Designing a minibinder for a GT2 family glycosyltransferase

An exposed protein strand poses a double chemical problem. Its backbone needs hydrogen-bond partners, while the side chains around it, some greasy and some charged, each need a compatible neighbor. The site considered here, on a GT2 family glycosyltransferase from Ligilactobacillus, combined such strands with flanking helices and loops.

The target sequence, which may be one domain of the enzyme: MVKVSIGVPVYNVEVYLRECLDSIMNQTFKDFEVIMVDNGSTDNSFNICQEYVARDKRFKLIHQENKGLAGARNTCLKYMHSEYTTWIDSDDVVNNNYLERLLTVQAETGADIVKY

The starting minibinder, 67 residues long: QKEKKNIELMKKIFKKYGLDLKPAVVPDEKSSSSIFFLFKKEVLENSKVVEEIMKAMAELESILKNQ

Backbone model:
């Protein structure tokens, strides 16, 4: 069981998706999985997700019809069983120490939820 | 400090949704425009609580991204 499950809802983000997924792949903290949910994309987003599944075993892909952002996040959650959970928007880029900093603050504070 | 304001906002929103959750904030010496949350597994085990958390998260994201 990995330490962190990362949910990535995906819908028509072909322009931004590679930068987002690269930033996740290159995290300094390595013990994570990524649950990408393609929420019925009509652009190249689904194919991009498939590339990352082939490149890195930590990346997993679920394809579904569009159920809104909340629906995609809920689908991510169904597959998440790690000690920690987070969602990253597919049009964002995260710093390479994103997970490390969040986990450090959680350990120091005992918080239920940590905001970056 | 912005960290203290963010913690007070999180507490306020959690109270609005009936959540008794302890927030923390990563200190931000260089601002990030993105808003991300890390949850302990236990927080997400009760389906009723998860529903309220998702509502609270959506409101927090809306408030923080608009300001």
């Amino acid at each position: 069981m990995v330490k962190v499950s990362i949910g990535v809802p995906v819908y028509n983000v072909e322009v931004y998706l590679r930068e987002c997924l690269d930033s996740i792949m290159n995290q300094t903290f390595k013990d994570f999985e990524v649950i990408m949910v393609d929420n019925g994309s009509t652009d190249n987003s689904f194919n991009i997700c498939q590339e990352y599944v082939a490149r890195d075993k930590r990346f997993k892909l679920i394809h579904q019809e569009n159920k809104g952002l909340a629906g995609a996040r809920n689908t991510c959650l169904k597959y998440m069983h790690s000690e920690y959970t987070t969602w990253i928007d597919s049009d964002d880029v995260v710093n390479n120490n994103y997970l490390e900093r969040l986990l450090t603050v959680q350990a120091e504070t005992g918080a239920d939820i940590v905001k970056y | 400090q912005k960290e203290k304001k963010n913690i007070e906002l999180m507490k306020k929103i959690f109270k609005k949704y009936g959540l008794d959750l302890k927030p923390a904030v990563v200190p931000d010496e260089k601002s990030s425009s993105s808003i991300f949350f890390l949850f302990k597994k236990e927080v997400l085990e009760n389906s009723k609580v998860v529903e309220e958390i998702m509502k609270a998260m959506a409101e927090l994201e809306s408030i923080l991204k608009n300001q």

All structures and binding effects described here were predicted by computation, and none was measured. Each variant made one substitution in the parent, meaning the best design up to that point.

A24R came out behind in the prediction. Ala24, in the binder's first strand, rested against target Thr109 and paired with the backbone of Ile113 and Lys115. Arginine kept these contacts and reached target Ala111, but binder Lys22 lost its contact with Ala111 and its hydrogen bonds to Thr109 and Ile113. The long side chain may have displaced the neighboring loop.

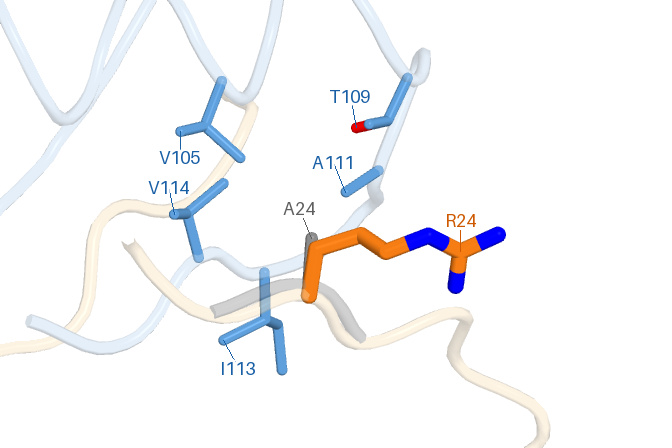
A24R near target Thr109, Ala111 and Ile113, with the old side chain gray, the new one orange and target residues blue. Throughout, dashed lines are the polar contacts of just the one model drawn; the description keeps to bonds found in a majority of the models.

K40R finished about level with the parent and was not kept. In the binder's second strand, both residues touched target Tyr84 and Gln106 and bonded to the backbone of Asp112. Arginine added a salt bridge to Asp112, with no clear predicted benefit.

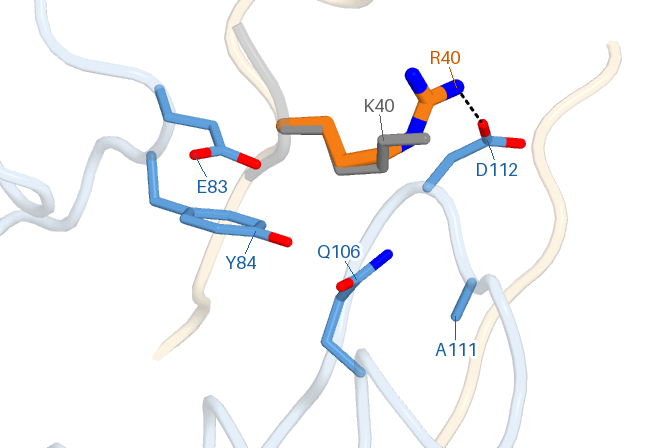
K40R beside target Tyr84, Gln106 and Asp112.

M54R made little computed difference, so methionine stayed. Met54, in the binder's third helix, lay against target Trp87, whereas arginine found no lasting partner. Binder Glu61 also lost its salt bridge to target Arg73, though new contacts from binder Lys40 and Met57 may have compensated.

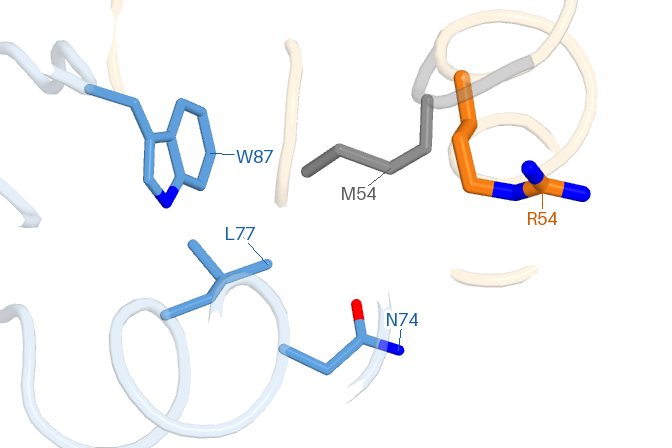
M54R with target Asn74, Leu77 and Trp87.

V26M underperformed in silico. Val26, in the loop after the binder's first strand, nestled among target Arg101, Leu102, Val105 and Tyr116 and bonded to the backbone of Lys115. Methionine kept all those partners, so the contacts do not explain the decline.

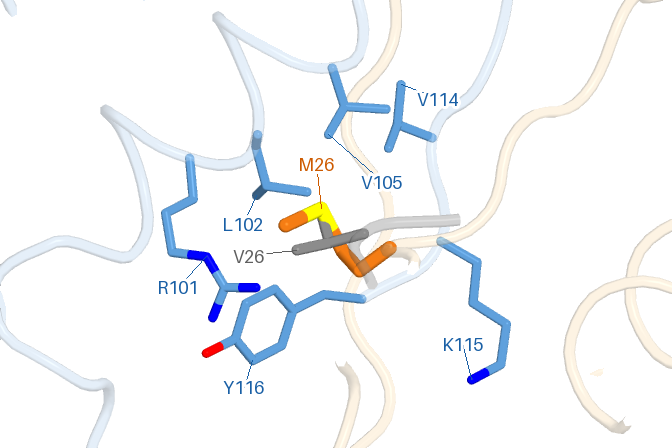
V26M among target Arg101, Leu102, Val105 and Tyr116.

V26W came out far behind in the prediction. Tryptophan lost valine's contact with target Leu102, and the backbone of binder Pro27 no longer bonded to target Arg101. Together with the methionine result, this suggests a space suited to a compact side chain, where added bulk is increasingly costly.

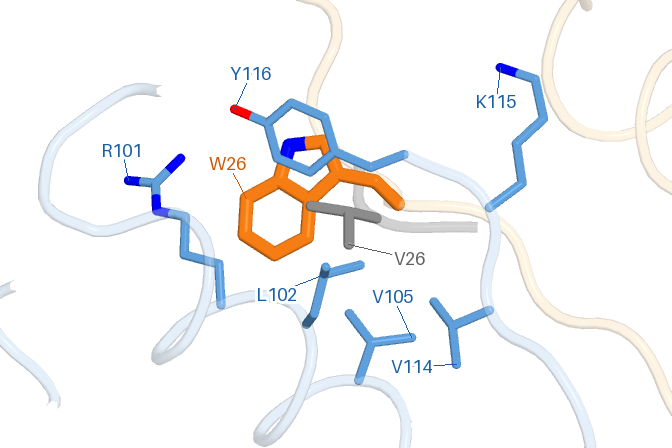
V26W among target Arg101, Leu102, Val105 and Tyr116.

L38Y was computed to be unfavorable. From the binder's second strand, Leu38 reached target Tyr84, Leu102, Leu103 and Gln106. Tyrosine traded the latter two for Thr86, while binder Phe37 lost touch with target Lys115 and binder Leu44 with target Leu77. A rigid ring with a polar tip probably fitted this largely hydrophobic space less well.

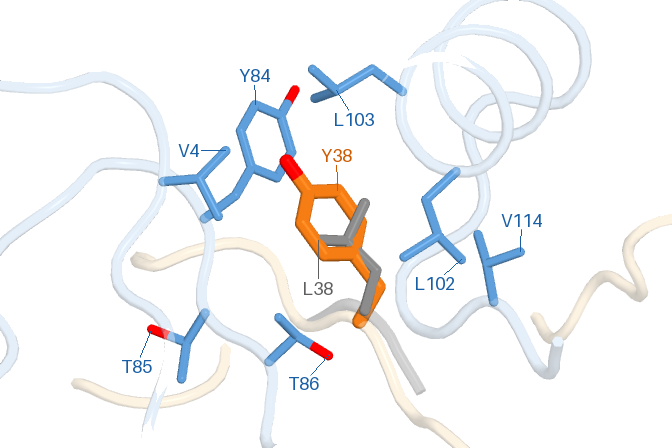
L38Y with target Tyr84, Thr86, Leu102 and Leu103.

With N6E, the prediction hardly moved, and the parent stood. Asn6, in the binder's first helix, leaned on target Lys115, and glutamate turned that contact into a salt bridge. Elsewhere, binder Val25 met Lys115 and binder Lys40 paired with target Asp112, but binder Glu61 lost its bridge. Exposed charge pairs often yield little because water already solvates both partners well.

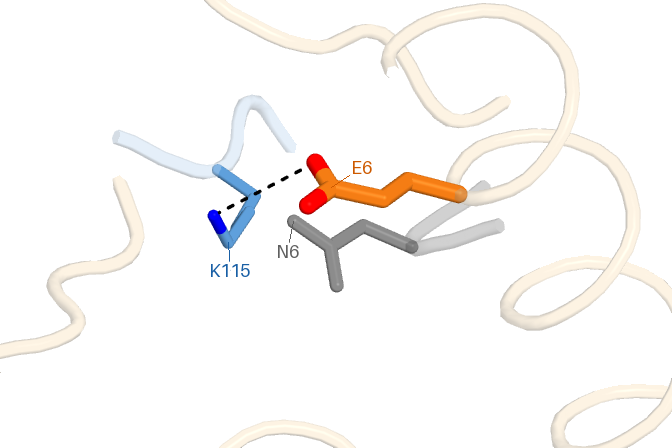
N6E beside target Lys115.

E61W performed about as well as the parent in silico and was set aside. In the binder's third helix, glutamate's salt bridge to target Arg73 gave way to a tryptophan that only grazed target Asp89. The bridge appeared dispensable in this variant.

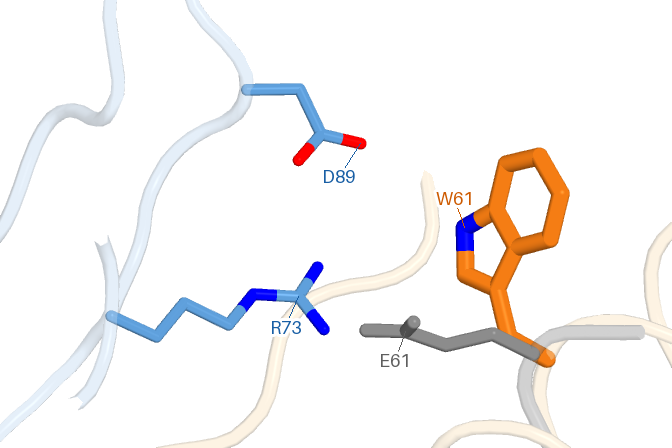
E61W with target Arg73 and Asp89.

K22Y was computed to be roughly neutral and was not adopted. Lys22, in a binder loop, donated a hydrogen bond to the backbone of target Thr109. Tyrosine exchanged that for contact with Gly110, while still touching Ala111 and keeping the backbone bonds to Asp112 and Ile113. Those main-chain bonds may matter more here than the side chain.

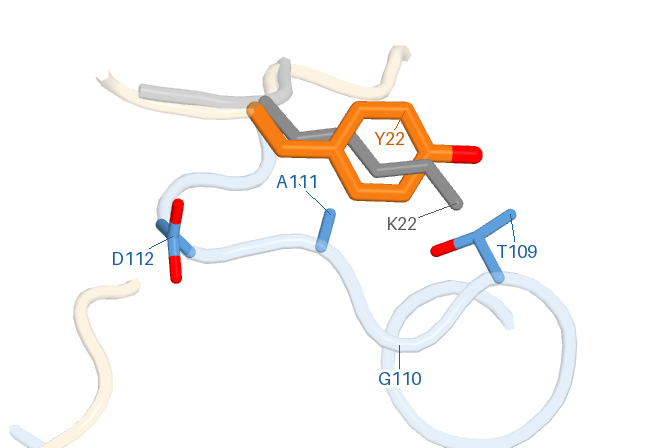
K22Y along target Thr109, Gly110, Ala111 and Asp112.

F36K came out ahead in the prediction and became the new parent. Phe36, in the binder's second strand, sat against target Ile88, Val94, Tyr98 and Tyr116, but also against the acidic Asp92. Lysine gave up side-chain packing with Tyr116, kept the backbone bond to it and the other hydrophobic contacts, and formed a salt bridge with Asp92. Its hydrocarbon stem and charged tip plausibly suited a greasy patch bordered by an acid. Binder Lys40 also gained a bridge to target Asp112 as binder Glu61 lost its own, so the effect may not have been purely local.

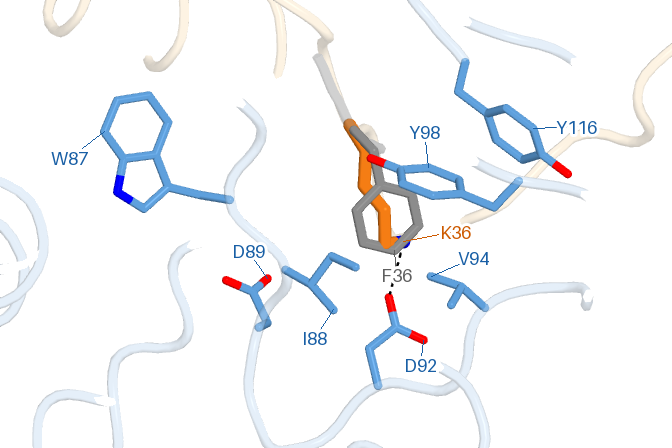
F36K among target Ile88, Asp92, Val94, Tyr98 and Tyr116.

Adding L44F gave a variant that outperformed this parent in silico, and both substitutions were carried forward. In the binder's second helix, leucine and phenylalanine touched the same target residues, Leu77, Thr85 and Trp87. The broader ring may have filled the space beside Trp87 more fully. Other contacts shifted both ways, with binder Met10 gaining target Ile113 as binder Leu21 lost it, and binder Glu42 coming close to the like-charged target Asp112.

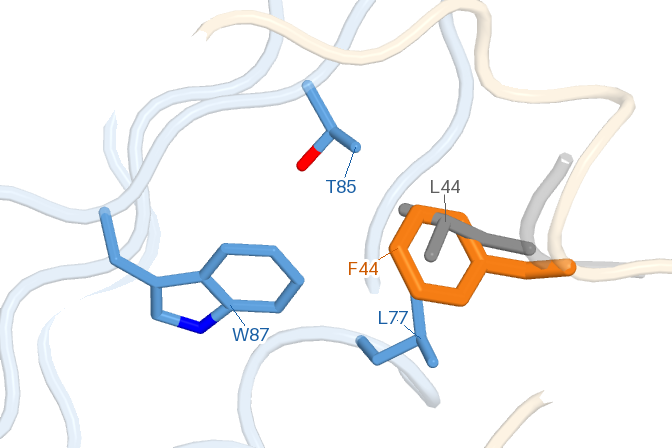
L44F with target Leu77, Thr85 and Trp87.

S32L left the prediction essentially unchanged and was dropped. Ser32, in a binder loop, had no consistent target partner, while leucine reached target Val94, Tyr98 and Tyr116. The cost of holding the loop in place may have offset the added hydrophobic contact.

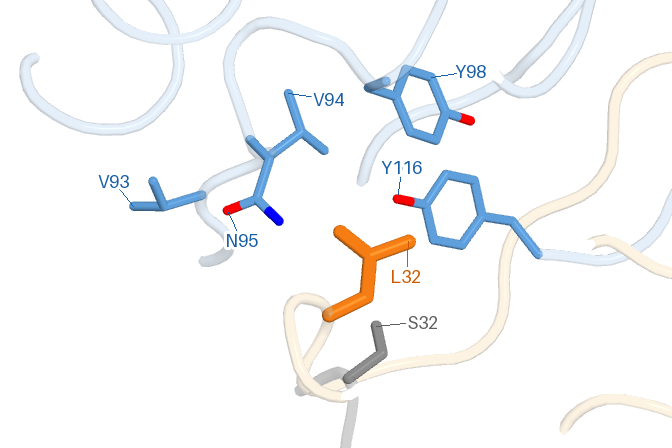
S32L near target Val94, Tyr98 and Tyr116.

L64F roughly tied with the parent in silico, so leucine remained. Either side chain, from the binder's third helix, lay against target Lys115. The ring found no additional partner, and binder Asn6 lost its contact with that lysine.

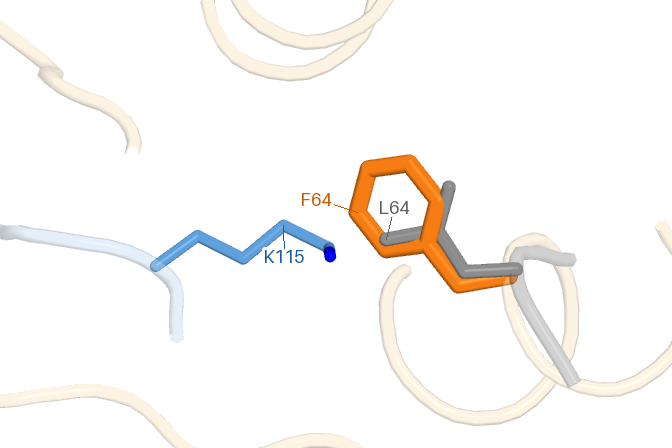
L64F beside target Lys115.

E61Y was computed to be unfavorable. Binder Glu61 was again bridged to target Arg73 in this parent, and tyrosine held no stable contact in its place. Binder Met54 and Met57 also parted from Arg73, and Met57 from target Trp87. Since E61W had removed the bridge without clear cost, this wider loosening of the third helix may be the better explanation, although the two variants had different parents.

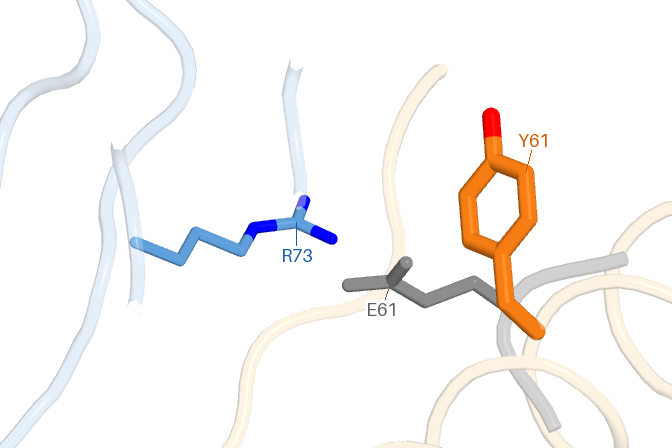
E61Y beside target Arg73.

K40N fell behind in the prediction. Asparagine preserved the second strand's contact with target Tyr84 and its backbone bond to Asp112, but lost lysine's packing and salt bridge with that aspartate. Arginine had been tolerated in the earlier parent, which suggests that a long, positive side chain suits this position.

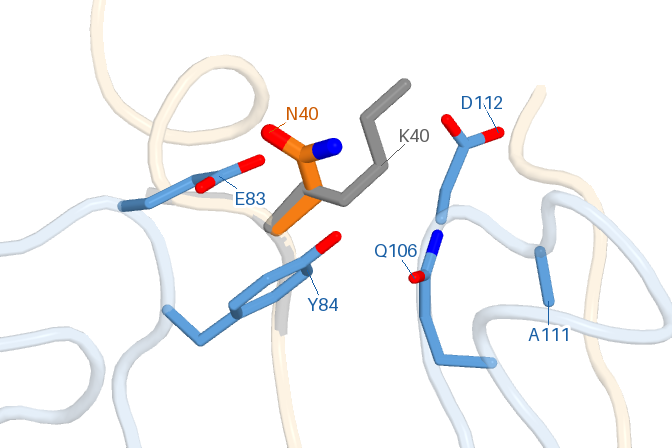
K40N beside target Tyr84, Gln106 and Asp112.

K41T came out about even in the prediction and was not retained. Lys41, in the binder's second helix, stretched across target Leu77, Met80, Glu83 and Thr85 and bonded to the backbone of Met80. Threonine kept the main-chain pairing with Glu83 and made hydrogen bonds along target Ser82 through Thr85. These polar contacts apparently balanced the lost packing.

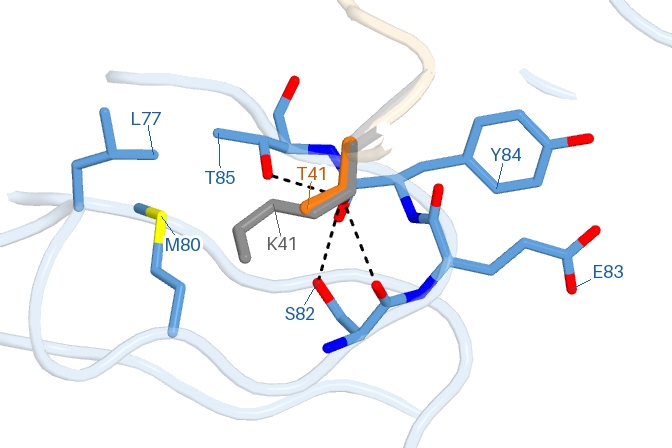
K41T with target Leu77, Met80, Ser82, Glu83 and Thr85.

P23I underperformed in silico. In the binder's first strand, proline and isoleucine alike only brushed target Ala111 and Ile113, and some contacts were gained elsewhere, leaving the result unexplained by the interface. Proline's restricted backbone may have helped shape this segment.

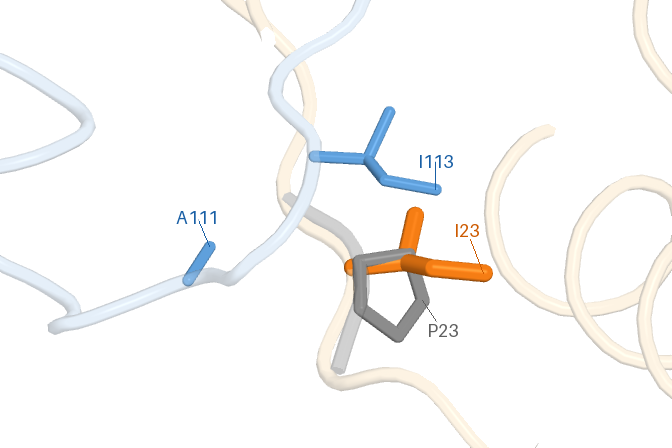
P23I near target Ala111 and Ile113.

The best design overall was F36K/L44F, which came out ahead of the starting minibinder and had a confidently predicted interface.

Its sequence: QKEKKNIELMKKIFKKYGLDLKPAVVPDEKSSSSIKFLFKKEVFENSKVVEEIMKAMAELESILKNQ

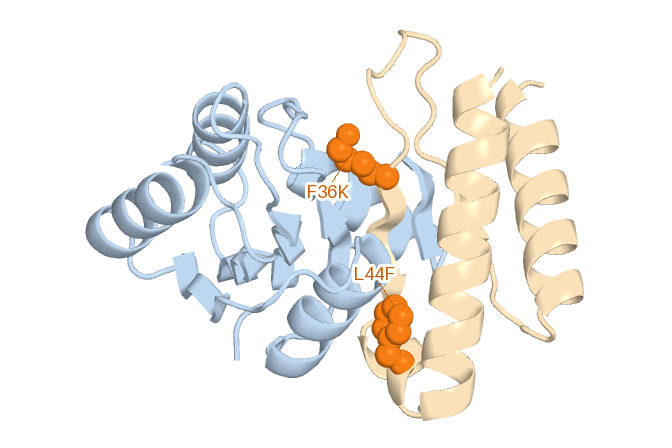
The whole final complex, with the target pale blue, the binder pale orange and the F36K/L44F side chains as orange spheres.

For this target, the predictions favored a binder built on backbone pairing, with binder positions 22, 24 and 26 following target Asp112 through Lys115, and positions 36 through 41 bonding to target Asp112, Val114 and Tyr116 and the stretch around Thr85. On that frame, they favored a small residue at binder position 24, compact valine at 26 and leucine at 38. They also favored lysine at 36 to span the hydrophobic patch and reach target Asp92, a long positive side chain at 40 facing target Asp112, and phenylalanine at 44 against target Leu77 and Trp87.

The predictions argued against the bulkier replacements tried at binder positions 24, 26 and 38, and against isoleucine for proline at 23, asparagine at 40 and tyrosine at 61. An extra salt bridge at 6 or hydrophobic contact at 32 brought no clear computed gain, suggesting that this site rewards a close match at positions already engaged more than it rewards additional contacts.